Mutating a nanobody against a gamma-glutamylcyclotransferase family protein

The target is a gamma-glutamylcyclotransferase family protein from Oscillospiraceae, or possibly one domain of it.

Target sequence: MYVFVYGSLMRGYWNHPLLDNEKYAGAATVKGYGLYNVASYPGVVRREGVGVRGELYDVCERTLSVLDQLEDEGDMYIRRAVTAETDEGEAEAFIYVWNGSVREDDYVPLEKLPWKPLKERLERRGLR

Starting nanobody and initial baseline, numbered sequentially along the chain: DVQLQASGGGSVQAGGSLRLSCVASQNILRFSAFGWYRQVPGSQRERVALIVKTVTLYAGSVEGRFTISRDNAKNSIYLQMNNLKPEDSAVYYCRAFGRGDYWGQGTQVTVSS

Folding the sequences together gives this model.
């Protein structure tokens, strides 16, 4: 089953080791969701006319249960079915949708995705 | 600045048991996940066990014989290894991640026929 990840589970980020034994299925985009910096980590909520860039993984059911625990599924995040767009076409996937409020000031537009943590963004600008 | 101290390795006969311990220098509740990995010379480290909150994963070669657990009050992660086989001989490393990515120094496990 596919999971679309857009934050700390992506390659090179701090929760990615949870996916070490799962098959990477490529970069992907999910439309109809907007990404927000909800804390030191991101979350997505429904937002028309925008999208989210991330990564697609083929995961087993046991790994999905691990991801549900990581994301506090049913409270902090809600797992939803979505269509992800890849270079190979569309794929049905799960996404973790933020189940709290968001601030418009925390919105990250598509041209600045895939997501980067605040510290990495400051380092890229050369800390003036 | 997070230290992981792994211990409990040693030599045992096939069929024996060992319990590995990993003590963190900080409260383990700050991390997302913990794992035990093992490495034989000339190979990459392989994940043998993983725990996130209460959910565990095991490599197929150790499932039913190894148990990962955590004790939040002691800032400790454990690997109980039962019915050990010579193939289980390796250096075992604990790992904590989610806020940083930290490894213990490793502890040698040697299983004789």
């Amino acid at each position: 089953m596919y999971v679309f990840v857009y934050g700390s589970l992506m390659r090179g980020y701090w929760n990615h080791p949870l996916l070490d034994n799962e098959k990477y299925a490529g970069a992907a985009t999910v439309k109809g969701y907007g990404l927000y910096n909800v804390a030191s980590y991101p979350g997505v909520v429904r937002r028309e006319g925008v999208g989210v860039r991330g990564e697609l993984y083929d995961v087993c059911e046991r790994t999905l249960s691990v991801l549900d625990q990581l994301e506090d599924e049913g409270d902090m995040y809600i797992r939803r079915a979505v269509t992800a767009e890849t270079d190979e076409g569309e794929a049905e996937a799960f996404i973790y949708v933020w189940n709290g409020s968001v601030r418009e000031d925390d919105y990250v537009p598509l041209e600045k995705l895939p997501w980067k943590p605040l510290k990495e963004r400051l380092e890229r600008r050369g800390l003036r | 600045d997070v230290q992981l101290q792994a211990s409990g390795g040693g030599s045992v006969q096939a069929g024996g048991s060992l319990r590995l311990s990993c003590v963190a220098s900080q409260n383990i509740l700050r991390f997302s996940a913990f794992g035990w990995y093992r490495q034989v010379p000339g190979s990459q480290r392989e994940r043998v066990a993983l725990i996130v909150k209460t959910v565990t994963l095991y490599a197929g070669s150790v499932e039913g014989r190894f148990t990962i657990s955590r004790d939040n009050a002691k800032n400790s992660i454990y690997l109980q290894m039962n019915n050990l086989k010579p193939e289980d001989s390796a250096v075992y490393y604990c790992r904590a991640f989610g806020r940083g990515d930290y490894w213990g120094q490793g502890t040698q496990v040697t299983v004789s026929s």

No experiment stands behind these structures or binding outcomes; both are computed predictions.

Q: Hypothetically, would Gly98Phe in CDR3 make the binder worse or better at binding the target?

A: Worse, by prediction. Gly98 makes a backbone hydrogen bond to the target's Trp14, whereas phenylalanine only grazes that residue. The bond may depend on a backbone shape that glycine adopts most easily.

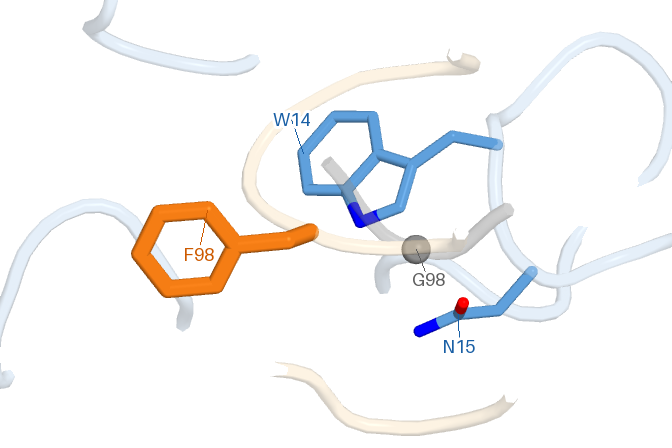
Gly98Phe near target Trp14 and Asn15, with the old side chain gray, the new one orange and target residues blue. These views use one predicted model apiece and draw its polar contacts as dashes; some don't hold up in repeat predictions, and the text doesn't count them.

Q: Is predicted binding preserved, improved or reduced following Gly98Ile?

A: Greatly reduced. Glycine's bond to target Trp14 gives way to a complex that cannot be modelled reliably. Branched isoleucine restricts the backbone, which again suggests a need for flexibility or room.

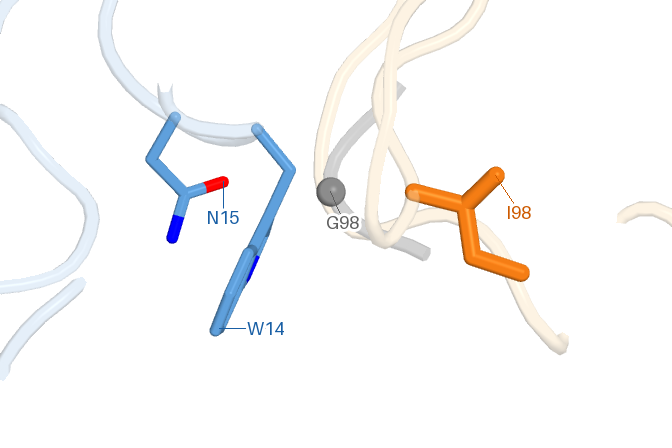
Gly98Ile beside target Trp14 and Asn15.

Q: Is the CDR2 variant Val55Ala predicted to bind less well than the baseline?

A: No, far better, and it becomes the baseline. Valine rests against Ser65, Val66 and Gln69 on a target helix; alanine keeps only Val66 and Gln69. The binder's framework Arg47 also gains contact with target Asn21. A smaller side chain may let the loop settle more comfortably against the helix.

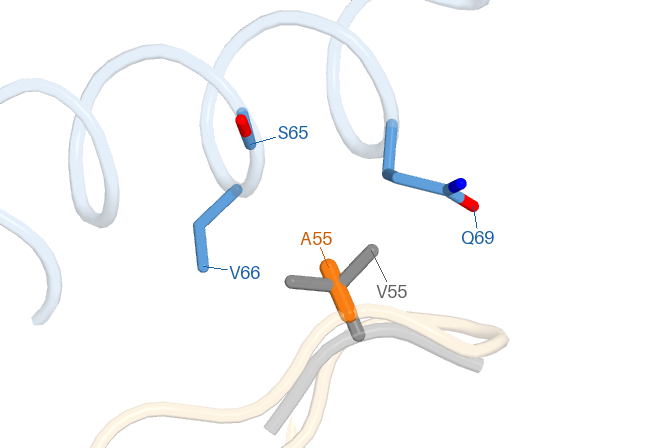
Val55Ala with target Ser65, Val66 and Gln69.

Q: Would Arg95Leu in CDR3 be expected to weaken or strengthen binding?

A: Weaken it greatly. Both side chains lie against target Pro17, and the binder even gains a Tyr37 hydrogen bond to target Asp20 and a Phe97 contact with target Asn15. Arg95 forms a salt bridge with Asp20 in the starting design, though not in this baseline, so its positive charge may matter.

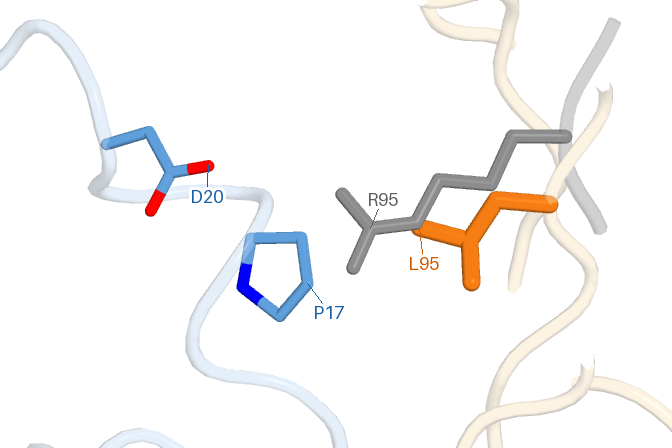
Arg95Leu with target Pro17 and Asp20.

Q: Does Thr54Tyr in CDR2 preserve, improve or reduce predicted binding?

A: It reduces it. Threonine hydrogen-bonds to target Gln69, which tyrosine hardly reaches. Tyrosine also has a hydroxyl, but probably holds it too far from the backbone to serve.

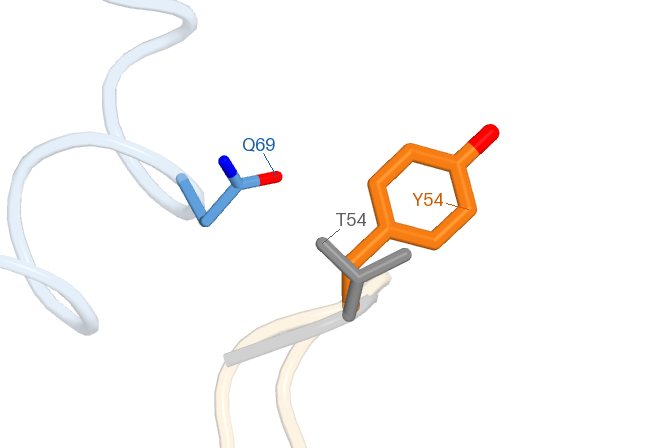
Thr54Tyr beside target Gln69.

Q: Is the CDR3 variant Phe97Tyr expected to bind less well than the baseline?

A: Yes, far less well. Either ring sits against target Pro17 and Leu18, but binder Arg47 loses its contact with target Asn21. The added hydroxyl may be too polar or bulky for this hydrophobic patch.

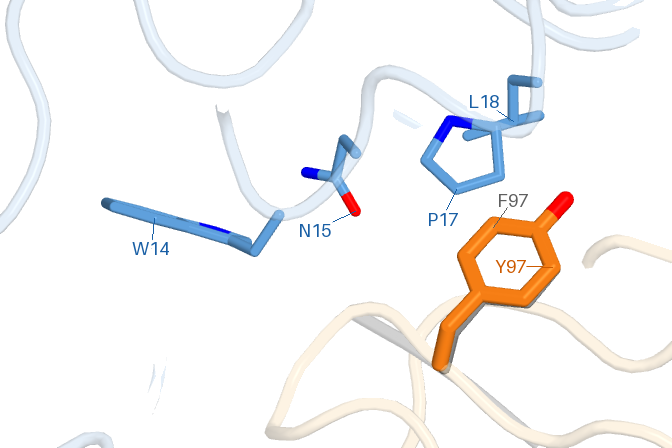
Phe97Tyr with target Trp14, Asn15, Pro17 and Leu18.

Q: Would Leu57Val in CDR2 make predicted binding worse or better?

A: Neither, so leucine stays. Leucine touches target Arg62, Thr63 and Val66, and valine gives up Thr63. Binder Tyr37 gains a hydrogen bond to target Asp20, while binder Arg47 gains backbone-involving bonds with target Leu18 and Asn21. These may offset the loss, or the Thr63 contact may matter little.

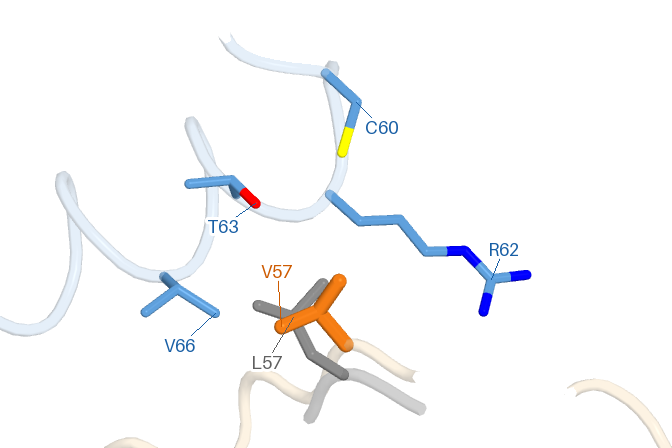
Leu57Val with target Cys60, Arg62, Thr63 and Val66.

Q: Is modelled binding preserved, improved or reduced following Arg95Glu?

A: Sharply reduced. Arginine's contact with target Pro17 disappears, glutamate finds no lasting partner, and binder Arg47 leaves target Asn21. Repulsion from target Asp20 is plausible, and a preference for positive charge would also fit the leucine result.

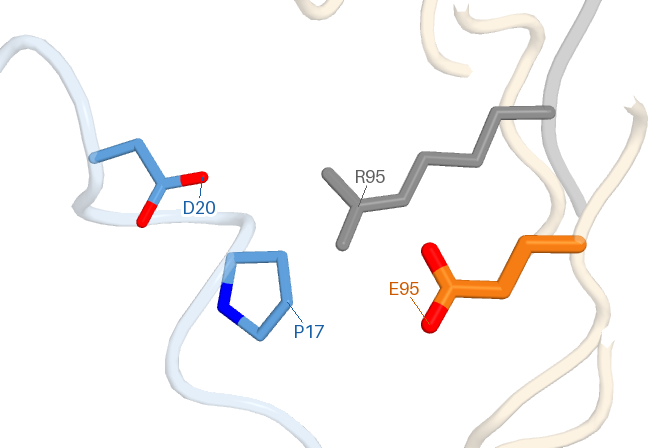
Arg95Glu near target Pro17 and Asp20.

Q: Does the Ala55Tyr variant bind less well than the baseline in the prediction?

A: Yes, much less well. Alanine touches target Val66 and Gln69, whereas tyrosine touches Arg62 and Val66. Binder Ser32 also loses its hydrogen bond to target Asn15, suggesting that the large ring displaces the nanobody.

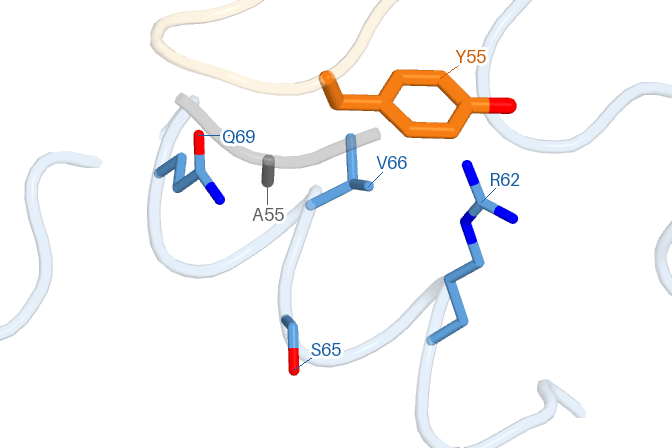
Ala55Tyr with target Arg62, Ser65, Val66 and Gln69.

Q: Hypothetically, would Gly100His in CDR3 make binding worse or better?

A: Better, by prediction, and this is the new baseline. Neither residue keeps steady contact with the target. However, neighbouring Arg99 now leans on target Trp14 and hydrogen-bonds to target Ser40, so histidine may act indirectly by shaping the loop.

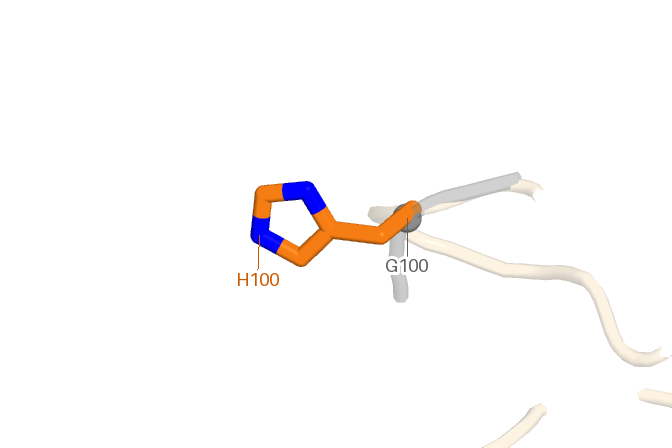
Gly100His, with no target residue close enough to be drawn.

Q: Is predicted binding preserved, improved or reduced following Leu57Ala?

A: Roughly preserved, and the baseline is unchanged. Leucine here touches target Arg62 and Val66, and alanine only Arg62. Binder Leu50 picks up Val66, and binder Arg47 gains backbone-involving hydrogen bonds with target Leu18 and Asn21. As with valine, the interface seems able to adjust to a smaller residue.

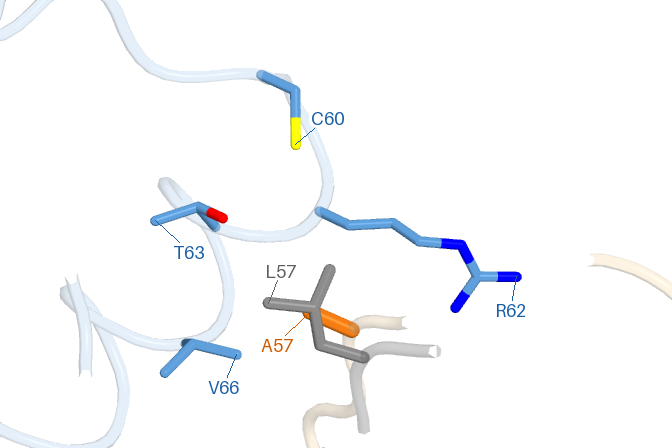
Leu57Ala with target Cys60, Arg62, Thr63 and Val66.

Q: Is the CDR2 variant Leu50Tyr predicted to bind less well than the baseline?

A: Yes, far less well. Leucine nestles against target Leu18. Tyrosine keeps that contact, reaches target Pro17 and hydrogen-bonds to its backbone, but binder Arg47 loses its own bond to that backbone. The ring may crowd this site, merely replacing a bond that is already there.

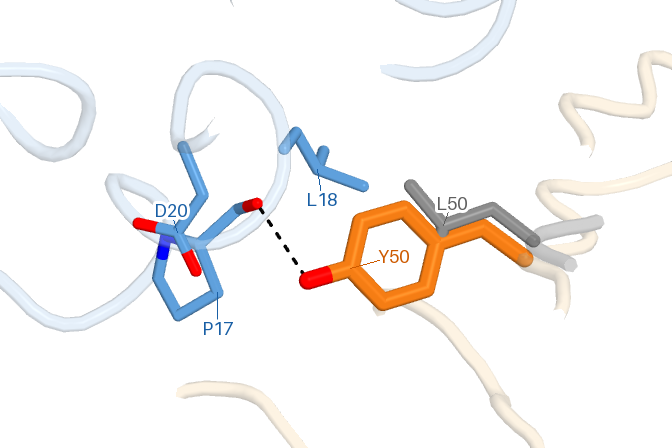
Leu50Tyr with target Pro17, Leu18 and Asp20.

Q: Would Phe97Glu be expected to make binding worse or better?

A: Far worse. Phenylalanine covers target Pro17 and Leu18, while the glutamate variant yields no dependable binding arrangement. Burying a charge against these nonpolar residues is probably costly.

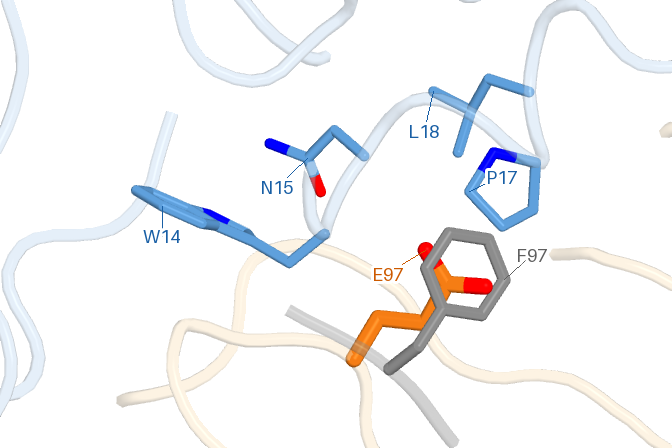
Phe97Glu with target Trp14, Asn15, Pro17 and Leu18.

Q: Does Arg99Val in CDR3 preserve, improve or reduce computed binding?

A: It roughly preserves it, and arginine is retained. Arginine touches target Trp14 and Ser40, hydrogen-bonding to the latter. Valine keeps Trp14 and instead meets Gly126, Leu127 and Arg128 at the target's C-terminus. The new packing may compensate for the lost bond.

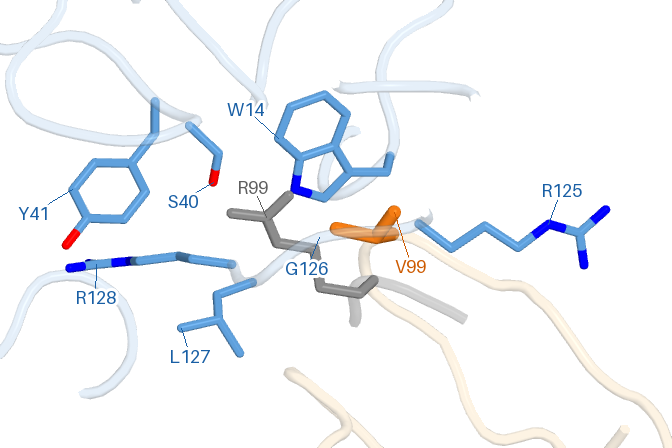
Arg99Val with target Trp14, Ser40, Tyr41 and Arg125 through Arg128.

Q: Is the Ala55Val variant expected to bind less well than the baseline?

A: Yes, less well. Restoring valine adds target Ser65 to alanine's contacts with Val66 and Gln69, but binder Thr54 loses its hydrogen bond to Gln69. Together with the tyrosine result, this suggests that bulk at position 55 disturbs the fit.

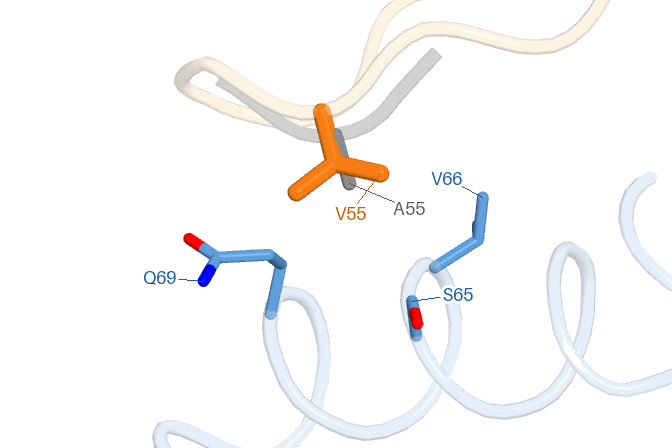
Ala55Val with target Ser65, Val66 and Gln69.

Q: Would Phe97Ser make predicted binding worse or better?

A: Much worse. Phenylalanine's packing against target Pro17 and Leu18 dwindles to faint contact with Trp14 and Pro17. Serine is probably too small and polar to cover the patch. Tyrosine, glutamate and serine all add polarity here, and all fare badly.

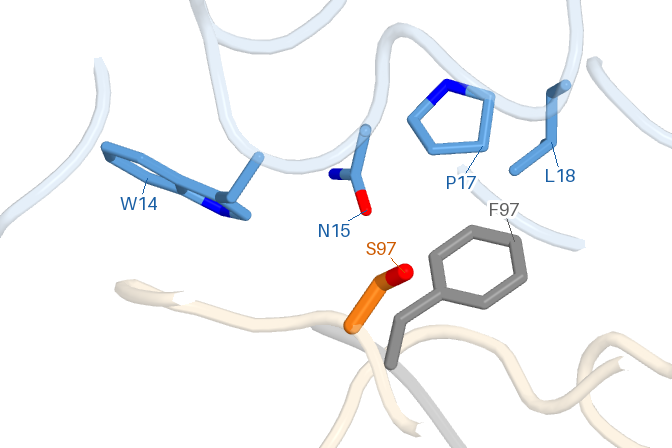
Phe97Ser with target Trp14, Asn15, Pro17 and Leu18.

Q: Is modelled binding preserved, improved or reduced following Phe34Leu in CDR1?

A: Improved, and the mutation is kept. Neither side chain holds a lasting contact with the target, so the contacts do not explain the gain. A change in the nanobody's internal packing is one possibility.

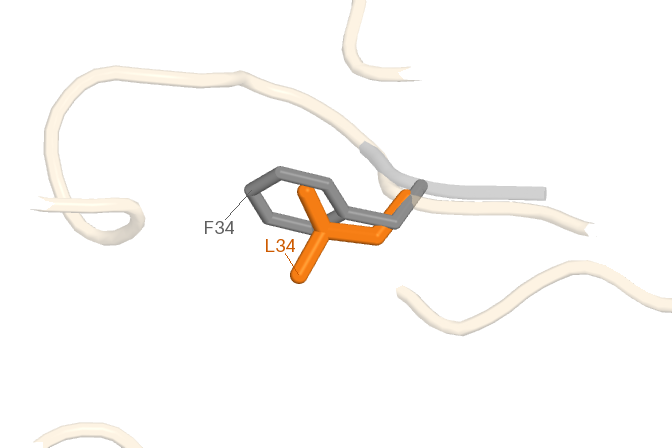
Phe34Leu, with no target residue near enough to be shown.

The best design overall combines Val55Ala, Gly100His and Phe34Leu. It is predicted to bind far better than the starting nanobody, and its interface is modelled with confidence.

Final sequence: DVQLQASGGGSVQAGGSLRLSCVASQNILRFSALGWYRQVPGSQRERVALIVKTATLYAGSVEGRFTISRDNAKNSIYLQMNNLKPEDSAVYYCRAFGRHDYWGQGTQVTVSS

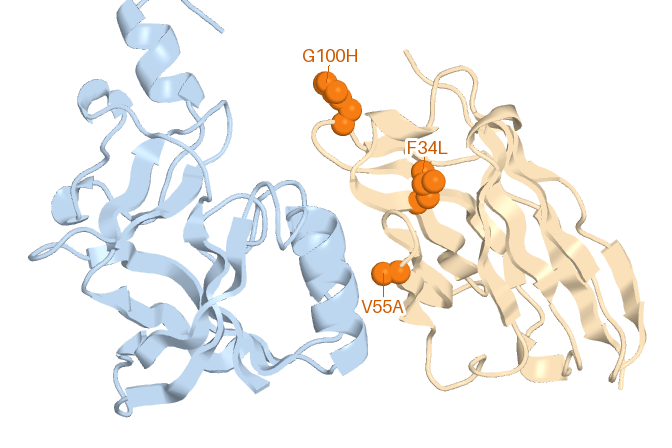
The whole final complex, with the target pale blue, the binder pale orange and side chains that differ from the start as orange spheres.

The predictions favor nonpolar cover for the target's Pro17 and Leu18, with the binder's Phe97 against both and Leu50 against Leu18. Beside them, they favor positively charged Arg95 near target Asp20 and flexible Gly98 near target Trp14. Along the target helix bearing Val66 and Gln69, they favor a small side chain at binder position 55 and a short hydrogen-bonding one, threonine, at 54. Histidine at 100 and leucine at 34 appear to help indirectly, while 57 tolerates smaller nonpolar residues and 99 accepts valine.

Other binder residues contribute contacts but are untested by mutation. Val52 lies against target Leu18, Val66, Gln69 and Leu70. Ser32 hydrogen-bonds to target Asn15, and Arg47 to the backbone of target Pro17. Lys53 and Glu63 form salt bridges with target Asp72 and Arg62, respectively.

The predictions argue against polar replacements at binder position 97, loss of the positive charge at 95, bulky residues at 98, and tyrosine at 50, 54 or 55.